# Binding an alanine-rich helix on a DUF1492 protein

How do you grip a surface with so little to hold? The site on this DUF1492 domain-containing protein from Lachnotalea glycerini is largely a helical face of alanine, glycine and a few larger nonpolar residues, mixed with glutamines and charges. A binder has to cover the greasy parts without stranding the polar ones. All structures and binding outcomes here come from a computer model, not from measurement.

The target: MRSKHHMSSTHTRRKAKAEAALKGVIMRSGSRKRVNEMTKEELSQIYYLNREIIMWQKELSKLESKSLIKGQDFTGMPFIPGISDKTANAAIEKAEIQAIIQGKLTEIQVQRKRIMEYINDVDDSLTRQIIYLRNVSCMKWREVADTIGGNNTEDSVKQAYKRFFEKQSKLSHMSRSRVLI

The starting binder, two helices joined by a loop: DEEKIRILERNQDNMIRLYNILIFLISQLIKAIRAGLPDSTIISIISQIKETAGLLSDTIKSHEEVLSQ

Computed backbone of the complex, before any changes:
């Protein structure tokens, strides 16, 4: 038989440990207040961000594959006196283009991660699934409803999505207004 | 002579270009780490830094060799 009187001290320690673990998770994510600042416009960009990630990853892969084959023939020679200016310049131009592409990828991935963290922090599970399927998976509203299932329809998921962002807009405006009274 | 001067000026310009690439990549690495991006992204940036640093080292060696002629 479990003893109730032993739980008061042990229970408090477990609560404190769970709270410390939760604070550690929150500190690692580091962004709870930023979730409340995400606008619908920023969420609407995720379709374009995903397509742009794919585009730049493809360009980077092409460049890495091409140069490694040719660059290996000249790896030890580009900067030896008498080596062609074209060989040295080609290697540096490749590195410049790779860095530009990497900069685009890094920035886009940071933006995408902020959007994913916002979605993960949405409290309502149905709303979280709707946003993920619509904005991250880029599903049409019918597909969103079909994937979630149950009694959800195309219109019901649209309405839930609309109501969530209307509610968020109200909360954001109240927080930002700072009306001096 | 003129050819030696041209090579030294080219190497100097190339060192500046490579230095600028390195500074940019280091800033991207810091951004990626602070954002908690995947290890594959971190490794890709580090690989580019290593390659660019290698090109810079080679350019410096060539510059020193030309100066010693």
């Amino acid at each position: 038989m479990r003893s109730k009187h032993h739980m008061s001290s042990t229970h408090t320690r477990r609560k404190a440990k769970a709270e410390a673990a939760l604070k550690g998770v929150i500190m690692r994510s580091g962004s709870r207040k930023r979730v409340n600042e995400m606008t619908k416009e920023e969420l609407s960009q995720i379709y374009y961000l995903n397509r742009e990630i794919i585009m730049w990853q493809k360009e980077l892969s092409k460049l890495e594959s091409k140069s490694l084959i040719k660059g290996q023939d000249f790896t030890g020679m580009p900067f030896i006196p008498g080596i062609s200016d074209k060989t040295a310049n080609a290697a540096i131009e490749k590195a410049e283009i790779q860095a530009i592409i990497q900069g685009k990828l890094t920035e886009i991935q940071v933006q995408r991660k902020r959007i994913m963290e916002y979605i993960n922090d949405v409290d309502d599970s149905l709303t979280r699934q709707i946003i993920y399927l619509r904005n991250v998976s880029c599903m049409k509203w019918r597909e969103v409803a079909d994937t979630i299932g149950g009694n959800n329809t195309e219109d019901s998921v649209k309405q839930a999505y609309k109501r969530f962002f209307e509610k968020q807009s109200k909360l954001s405006h109240m927080s930002r207004s700072r009306v001096l009274i | 002579d003129e050819e030696k001067i041209r090579i030294l000026e080219r190497n100097q310009d190339n060192m500046i270009r490579l230095y600028n690439i390195l500074i940019f990549l280091i800033s991207q690495l810091i951004k990626a780490i602070r954002a908690g991006l995947p290890d594959s992204t971190i490794i890709s940036i580090i690989s580019q830094i290593k390659e660019t640093a290698g090109l810079l080292s080679d350019t410096i060696k060539s510059h020193e060799e030309v100066l010693s002629q």

Mutations are always in the binder. Each variant is built on, and compared with, the running best, which is initially the starting design.

## The middle of the target helix

Q: Should I expect Gln48 to Glu to boost binding?

A: No, expect about the same. On the binder's second helix, Gln48 rests against the target's Gln98 and Gln102 and hydrogen bonds to the latter. Glutamate has nearly the same shape and preserves these contacts.

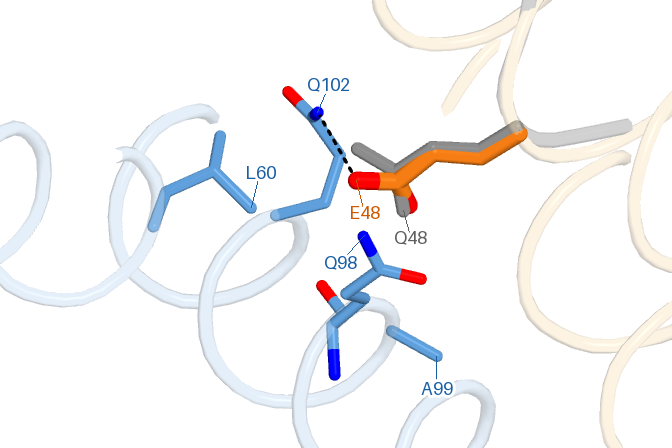
Gln48 to Glu with the target's Gln98, Ala99 and Gln102; in close-ups the old side chain is gray, the new one orange and target residues blue. In every panel, a dashed line is a polar contact in that particular model; a bond that most other predictions lack is treated as absent in the text.

Q: Were the binder to carry Leu25 to Trp, how would it likely fare?

A: Worse, by prediction. Leu25, on the first helix, covers the target's Ala99. Tryptophan also reaches target Gln102, but the binder moves and its Ser44 and Ile45 lose hold of that glutamine. The ring may be too bulky here.

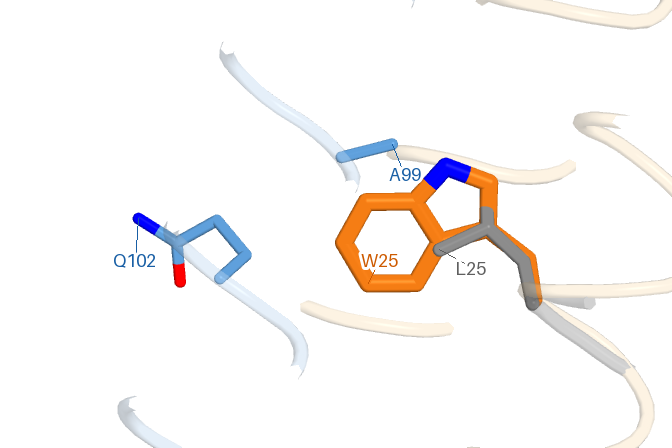
Leu25 to Trp beside the target's Ala99 and Gln102.

## Along the binder's first helix

Q: Is the Arg10 to Lys variant expected to bind less well than the running best?

A: No, comparable binding is predicted. Arg10 forms a salt bridge with the target's Asp85, whereas lysine only grazes target Asn89. That bridge appears dispensable.

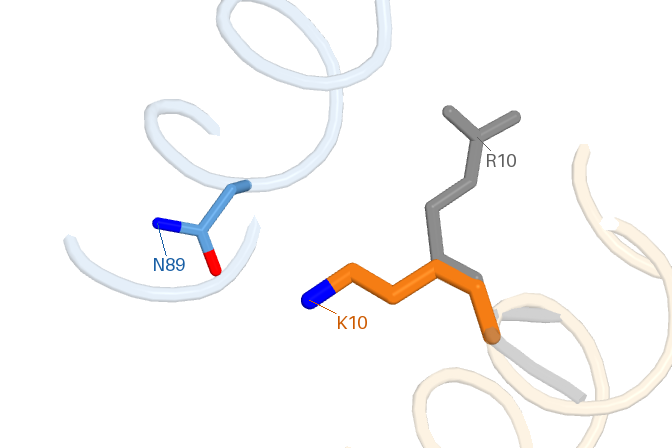
Arg10 to Lys with the target's Asn89.

Q: True or false: Arg6 to Gln, Arg17 to Glu and Leu55 to Val together loosen predicted binding.

A: True, the variant is predicted to bind less tightly. Arg17 had lain against the target's Ile92, hydrogen bonded to Asn89 and paired with Glu96. The binder now docks differently, with Glu17 at target Thr106 and Val110, and position 55 moved from target Ala91 to Leu105. Position 6 makes no lasting contact either way. Repulsion from target Glu96 is plausible, but these mutations are not tested separately.

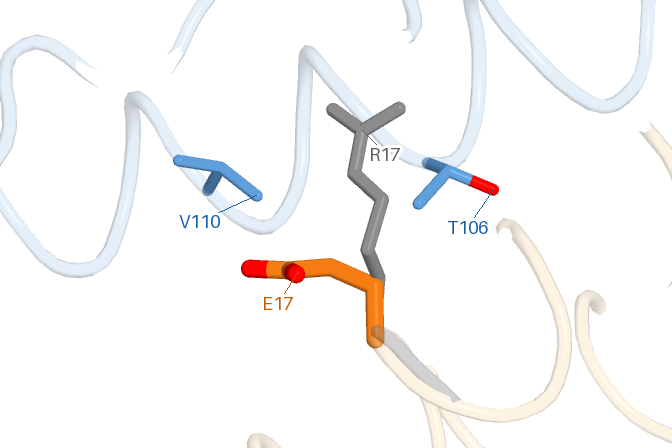
Arg17 to Glu with the target's Thr106 and Val110.

Q: How do Gln28 to Lys, Asp58 to Ser and Ser62 to Gln change predicted affinity?

A: They probably lower it sharply, and the model cannot place the binder reliably. Only Gln28 had a lasting contact, against the target's Gly103. Lysine's charge could be hard to bury over a glycine, though the other mutations may contribute.

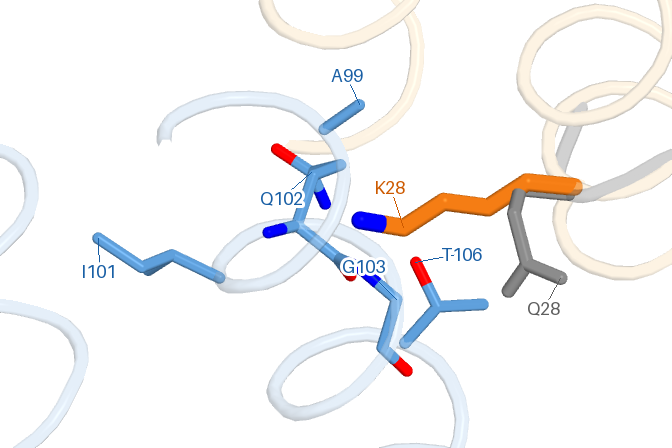
Gln28 to Lys, overlaid on the earlier pose, with the target's Ala99, Gln102, Gly103 and Thr106.

Q: Should I expect a boost from Arg6 to Ile?

A: No, expect little change. Neither side chain engages the target consistently here, so the added hydrophobic surface seems to have nothing to cover.

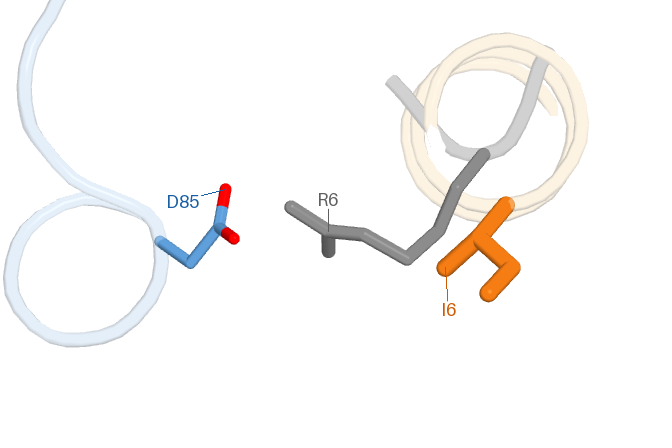
Arg6 to Ile with the target's Asp85.

Q: How would a binder carrying Leu25 to Lys likely fare?

A: Far worse, by prediction, with no trustworthy docking arrangement. The target's Ala99, which leucine covered, offers nothing to offset a charge. Together with the tryptophan result, this suggests that position 25 needs a nonpolar side chain of moderate size.

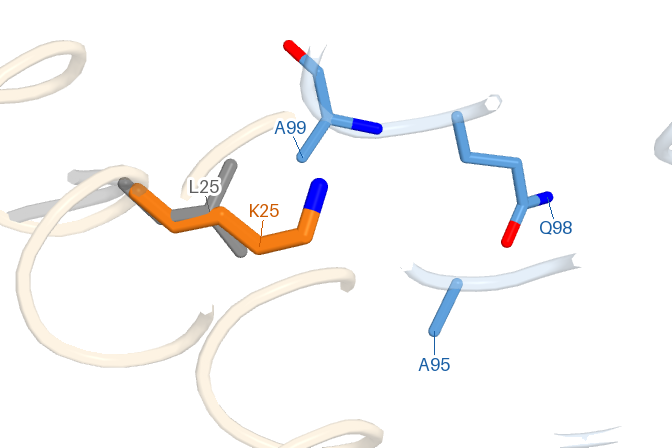
Leu25 to Lys, overlaid on the earlier pose, with the target's Ala95, Gln98 and Ala99.

## The loop and its flanking helices

Q: Is a variant with Leu37 to Phe, Ile45 to Val and Leu55 to Ala expected to bind less well?

A: Yes, it is predicted to bind more weakly. In the loop, Phe37 keeps leucine's contacts with the target's Thr106, Gln109 and Val110 but misses Lys113. Val45 still meets target Gln102, while Ala55 trades target Ala91 for Phe79. The binder slides, and its Ser44 loses a hydrogen bond. Shrinking the second helix's side chains may loosen the fit, although the ring could matter too.

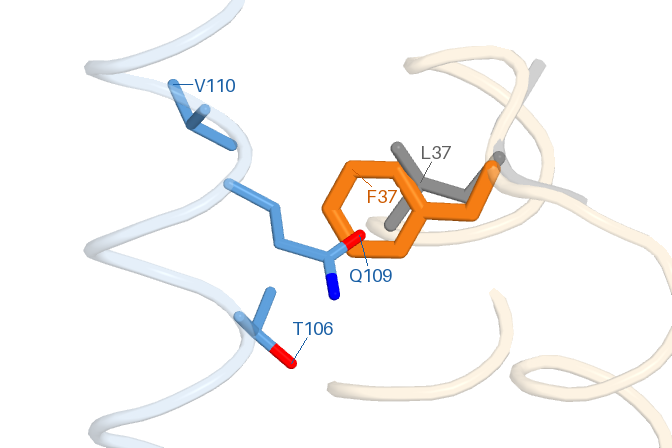
Leu37 to Phe with the target's Thr106, Gln109 and Val110.

Q: True or false: Ile21 to Tyr, Gln48 to Ile and Ser62 to Leu reduce predicted binding.

A: True, the predicted drop is large. Tyr21 stays against the target's Ala95 and Glu96, and Leu62 finds target Gly82. Ile48 gives up target Gln98 and the hydrogen bond to Gln102, while binder Arg17 loses its bond to target Asn89. Tyrosine may crowd the interface, but the contacts do not readily explain so steep a fall.

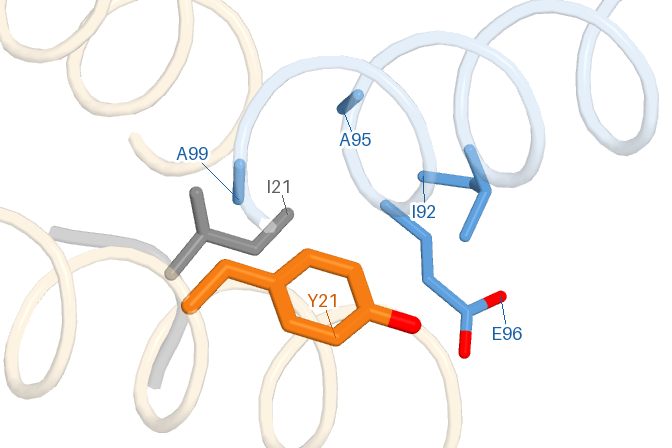
Ile21 to Tyr with the target's Ile92, Ala95, Glu96 and Ala99.

Q: How does Lys31 to Leu change predicted affinity?

A: It probably raises it. Late in the first helix, Lys31 lay against the target's Thr106 and Val110 without a salt bridge. Leucine keeps only the threonine contact, while binder Phe24 picks up target Leu22. Taking an unpaired charge off a fairly nonpolar patch likely helps. This variant becomes the running best.

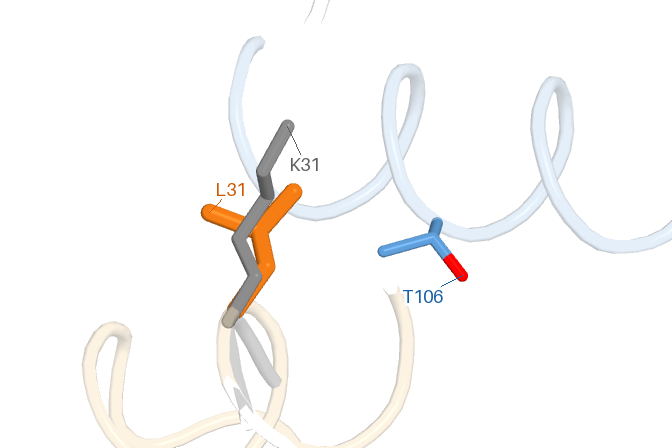
Lys31 to Leu beside the target's Thr106.

Q: Should I expect Arg17 to Gln, Ala35 to Ser and Leu37 to Met to boost binding?

A: No, expect a decline. Gln17 still touches the target's Ile92 and avoids arginine's close approach to the positive target Lys15, but its link to Glu96 is now just a hydrogen bond. Ser35 retains a backbone bond to target Lys113, and Met37 adds target Val110. The lost salt bridge is a reasonable suspect, though not isolated.

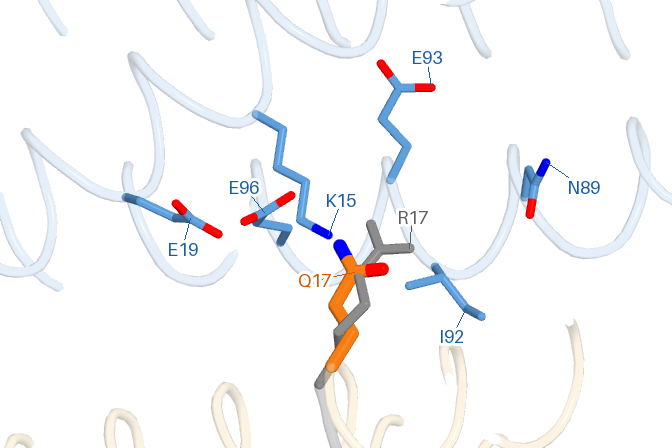
Arg17 to Gln with the target's Lys15, Asn89, Ile92 and Glu96.

Q: Were the binder to carry Ser40 to Glu, Gln48 to Leu and Leu55 to Ile, how would it likely fare?

A: Likely on par with the running best. Leu48 lies against the target's Gln98 and Gln102, Ile55 keeps target Ala91, and position 40 stays out of contact. Binder positions 44 and 48 both stop hydrogen bonding to target Gln102, so those bonds seem replaceable, perhaps by nonpolar contact.

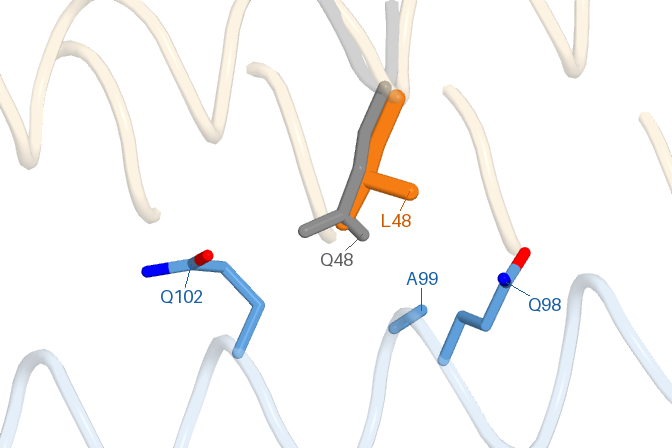
Gln48 to Leu with the target's Gln98, Ala99 and Gln102.

## Outer positions and the second helix

Q: Is the Asn11 to Gln variant expected to bind less well than the running best?

A: No, similar binding is predicted. Neither amide has a regular partner on the target. Nearby, binder Arg17 regains its bond to target Asn89, and binder Arg6 drops a salt bridge to target Asp85 seen in the running best, with no evident net effect.

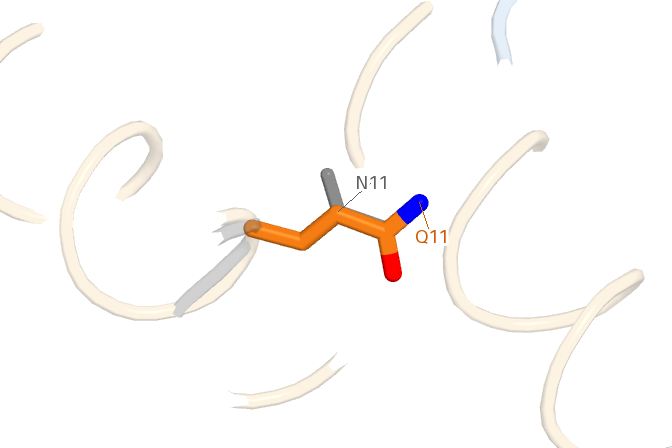
Asn11 to Gln, with no target residue near enough to draw.

Q: True or false: Ile7 to Ala, Gln12 to Arg and Thr41 to Leu weaken predicted binding.

A: False; the variant is predicted to bind more tightly. Thr41, early in the second helix, only skimmed the target. With the binder somewhat repositioned, Leu41 settles against the target's Leu105, Thr106 and Gln109. Positions 7 and 12 make no lasting contact, so the longer, nonpolar leucine is the likeliest cause, though it is not tested alone. All three mutations join the running best.

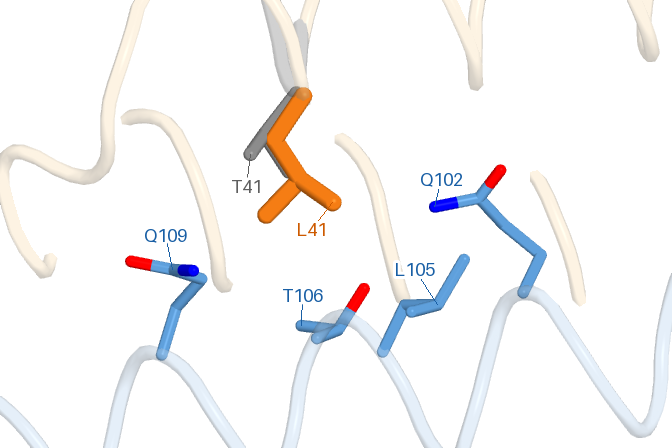
Thr41 to Leu with the target's Gln102, Leu105, Thr106 and Gln109.

Q: How do Arg17 to Leu, Ile45 to Ala and Gln48 to Phe change predicted affinity?

A: They probably lower it. Leu17 keeps the target's Ile92 but cannot bond to Asn89 or Glu96. Ala45 hardly reaches target Gln102, and Phe48 loses its hydrogen bond there while adding target Leu60. The binder also moves. The extra aromatic contact apparently does not repay these losses.

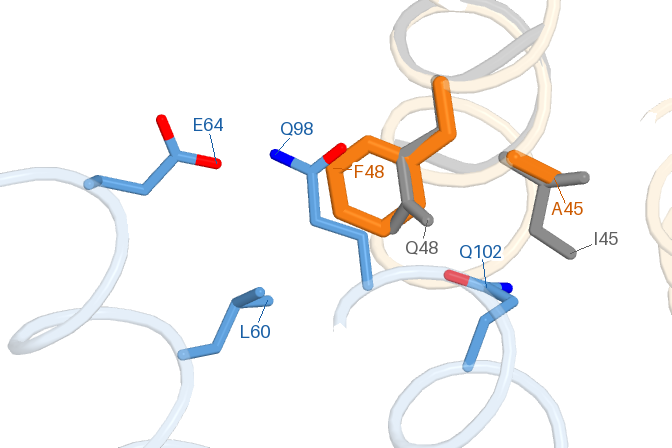
Gln48 to Phe and Ile45 to Ala with the target's Leu60, Glu64, Gln98 and Gln102.

Q: Should I expect a boost from Asn11 to Gln, Leu31 to Ile and Ser68 to Ala?

A: No, expect roughly equal binding. Ile31 brushes the target's Thr106 and Val110, where leucine sat against the threonine, and positions 11 and 68 stay uninvolved. Being nonpolar may matter more than exact shape at position 31.

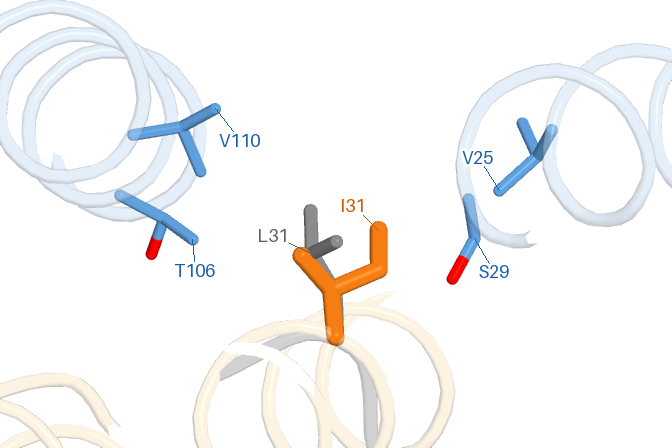
Leu31 to Ile with the target's Val25, Ser29, Thr106 and Val110.

## The whole interface

The best design carries Ile7 to Ala, Gln12 to Arg, Lys31 to Leu and Thr41 to Leu. It is predicted to bind better than the start, with a confidently modelled interface.

Its sequence: DEEKIRALERNRDNMIRLYNILIFLISQLILAIRAGLPDSLIISIISQIKETAGLLSDTIKSHEEVLSQ

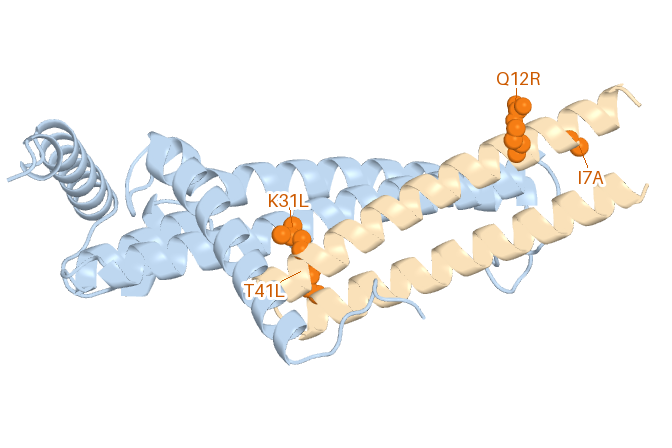
The final complex, with the target pale blue, the binder pale orange and side chains that differ from the start as orange spheres.

The predictions favor a nonpolar strip, formed by binder Leu18, Ile21, Phe24 and Leu25, running from the target's Ile92 to Gly103. They favor extending it with leucine or isoleucine at binder position 31, by target Thr106, and probably leucine at 41, by target Leu105. Binder Ile45 and Leu55 look worth keeping at full size, although smaller residues appear only in combinations.

Among charged contacts, the predictions lean toward binder Arg17 paired with target Glu96: every variant replacing it does worse, albeit with other mutations present. The bridge to target Asp85 looks optional, and binder position 48 tolerates glutamine, glutamate or, in one combination, leucine. What they disfavor most clearly is lysine or tryptophan at binder position 25. Over this target's small side chains, the model prefers medium-sized hydrophobic residues to bulky rings or unpaired charges.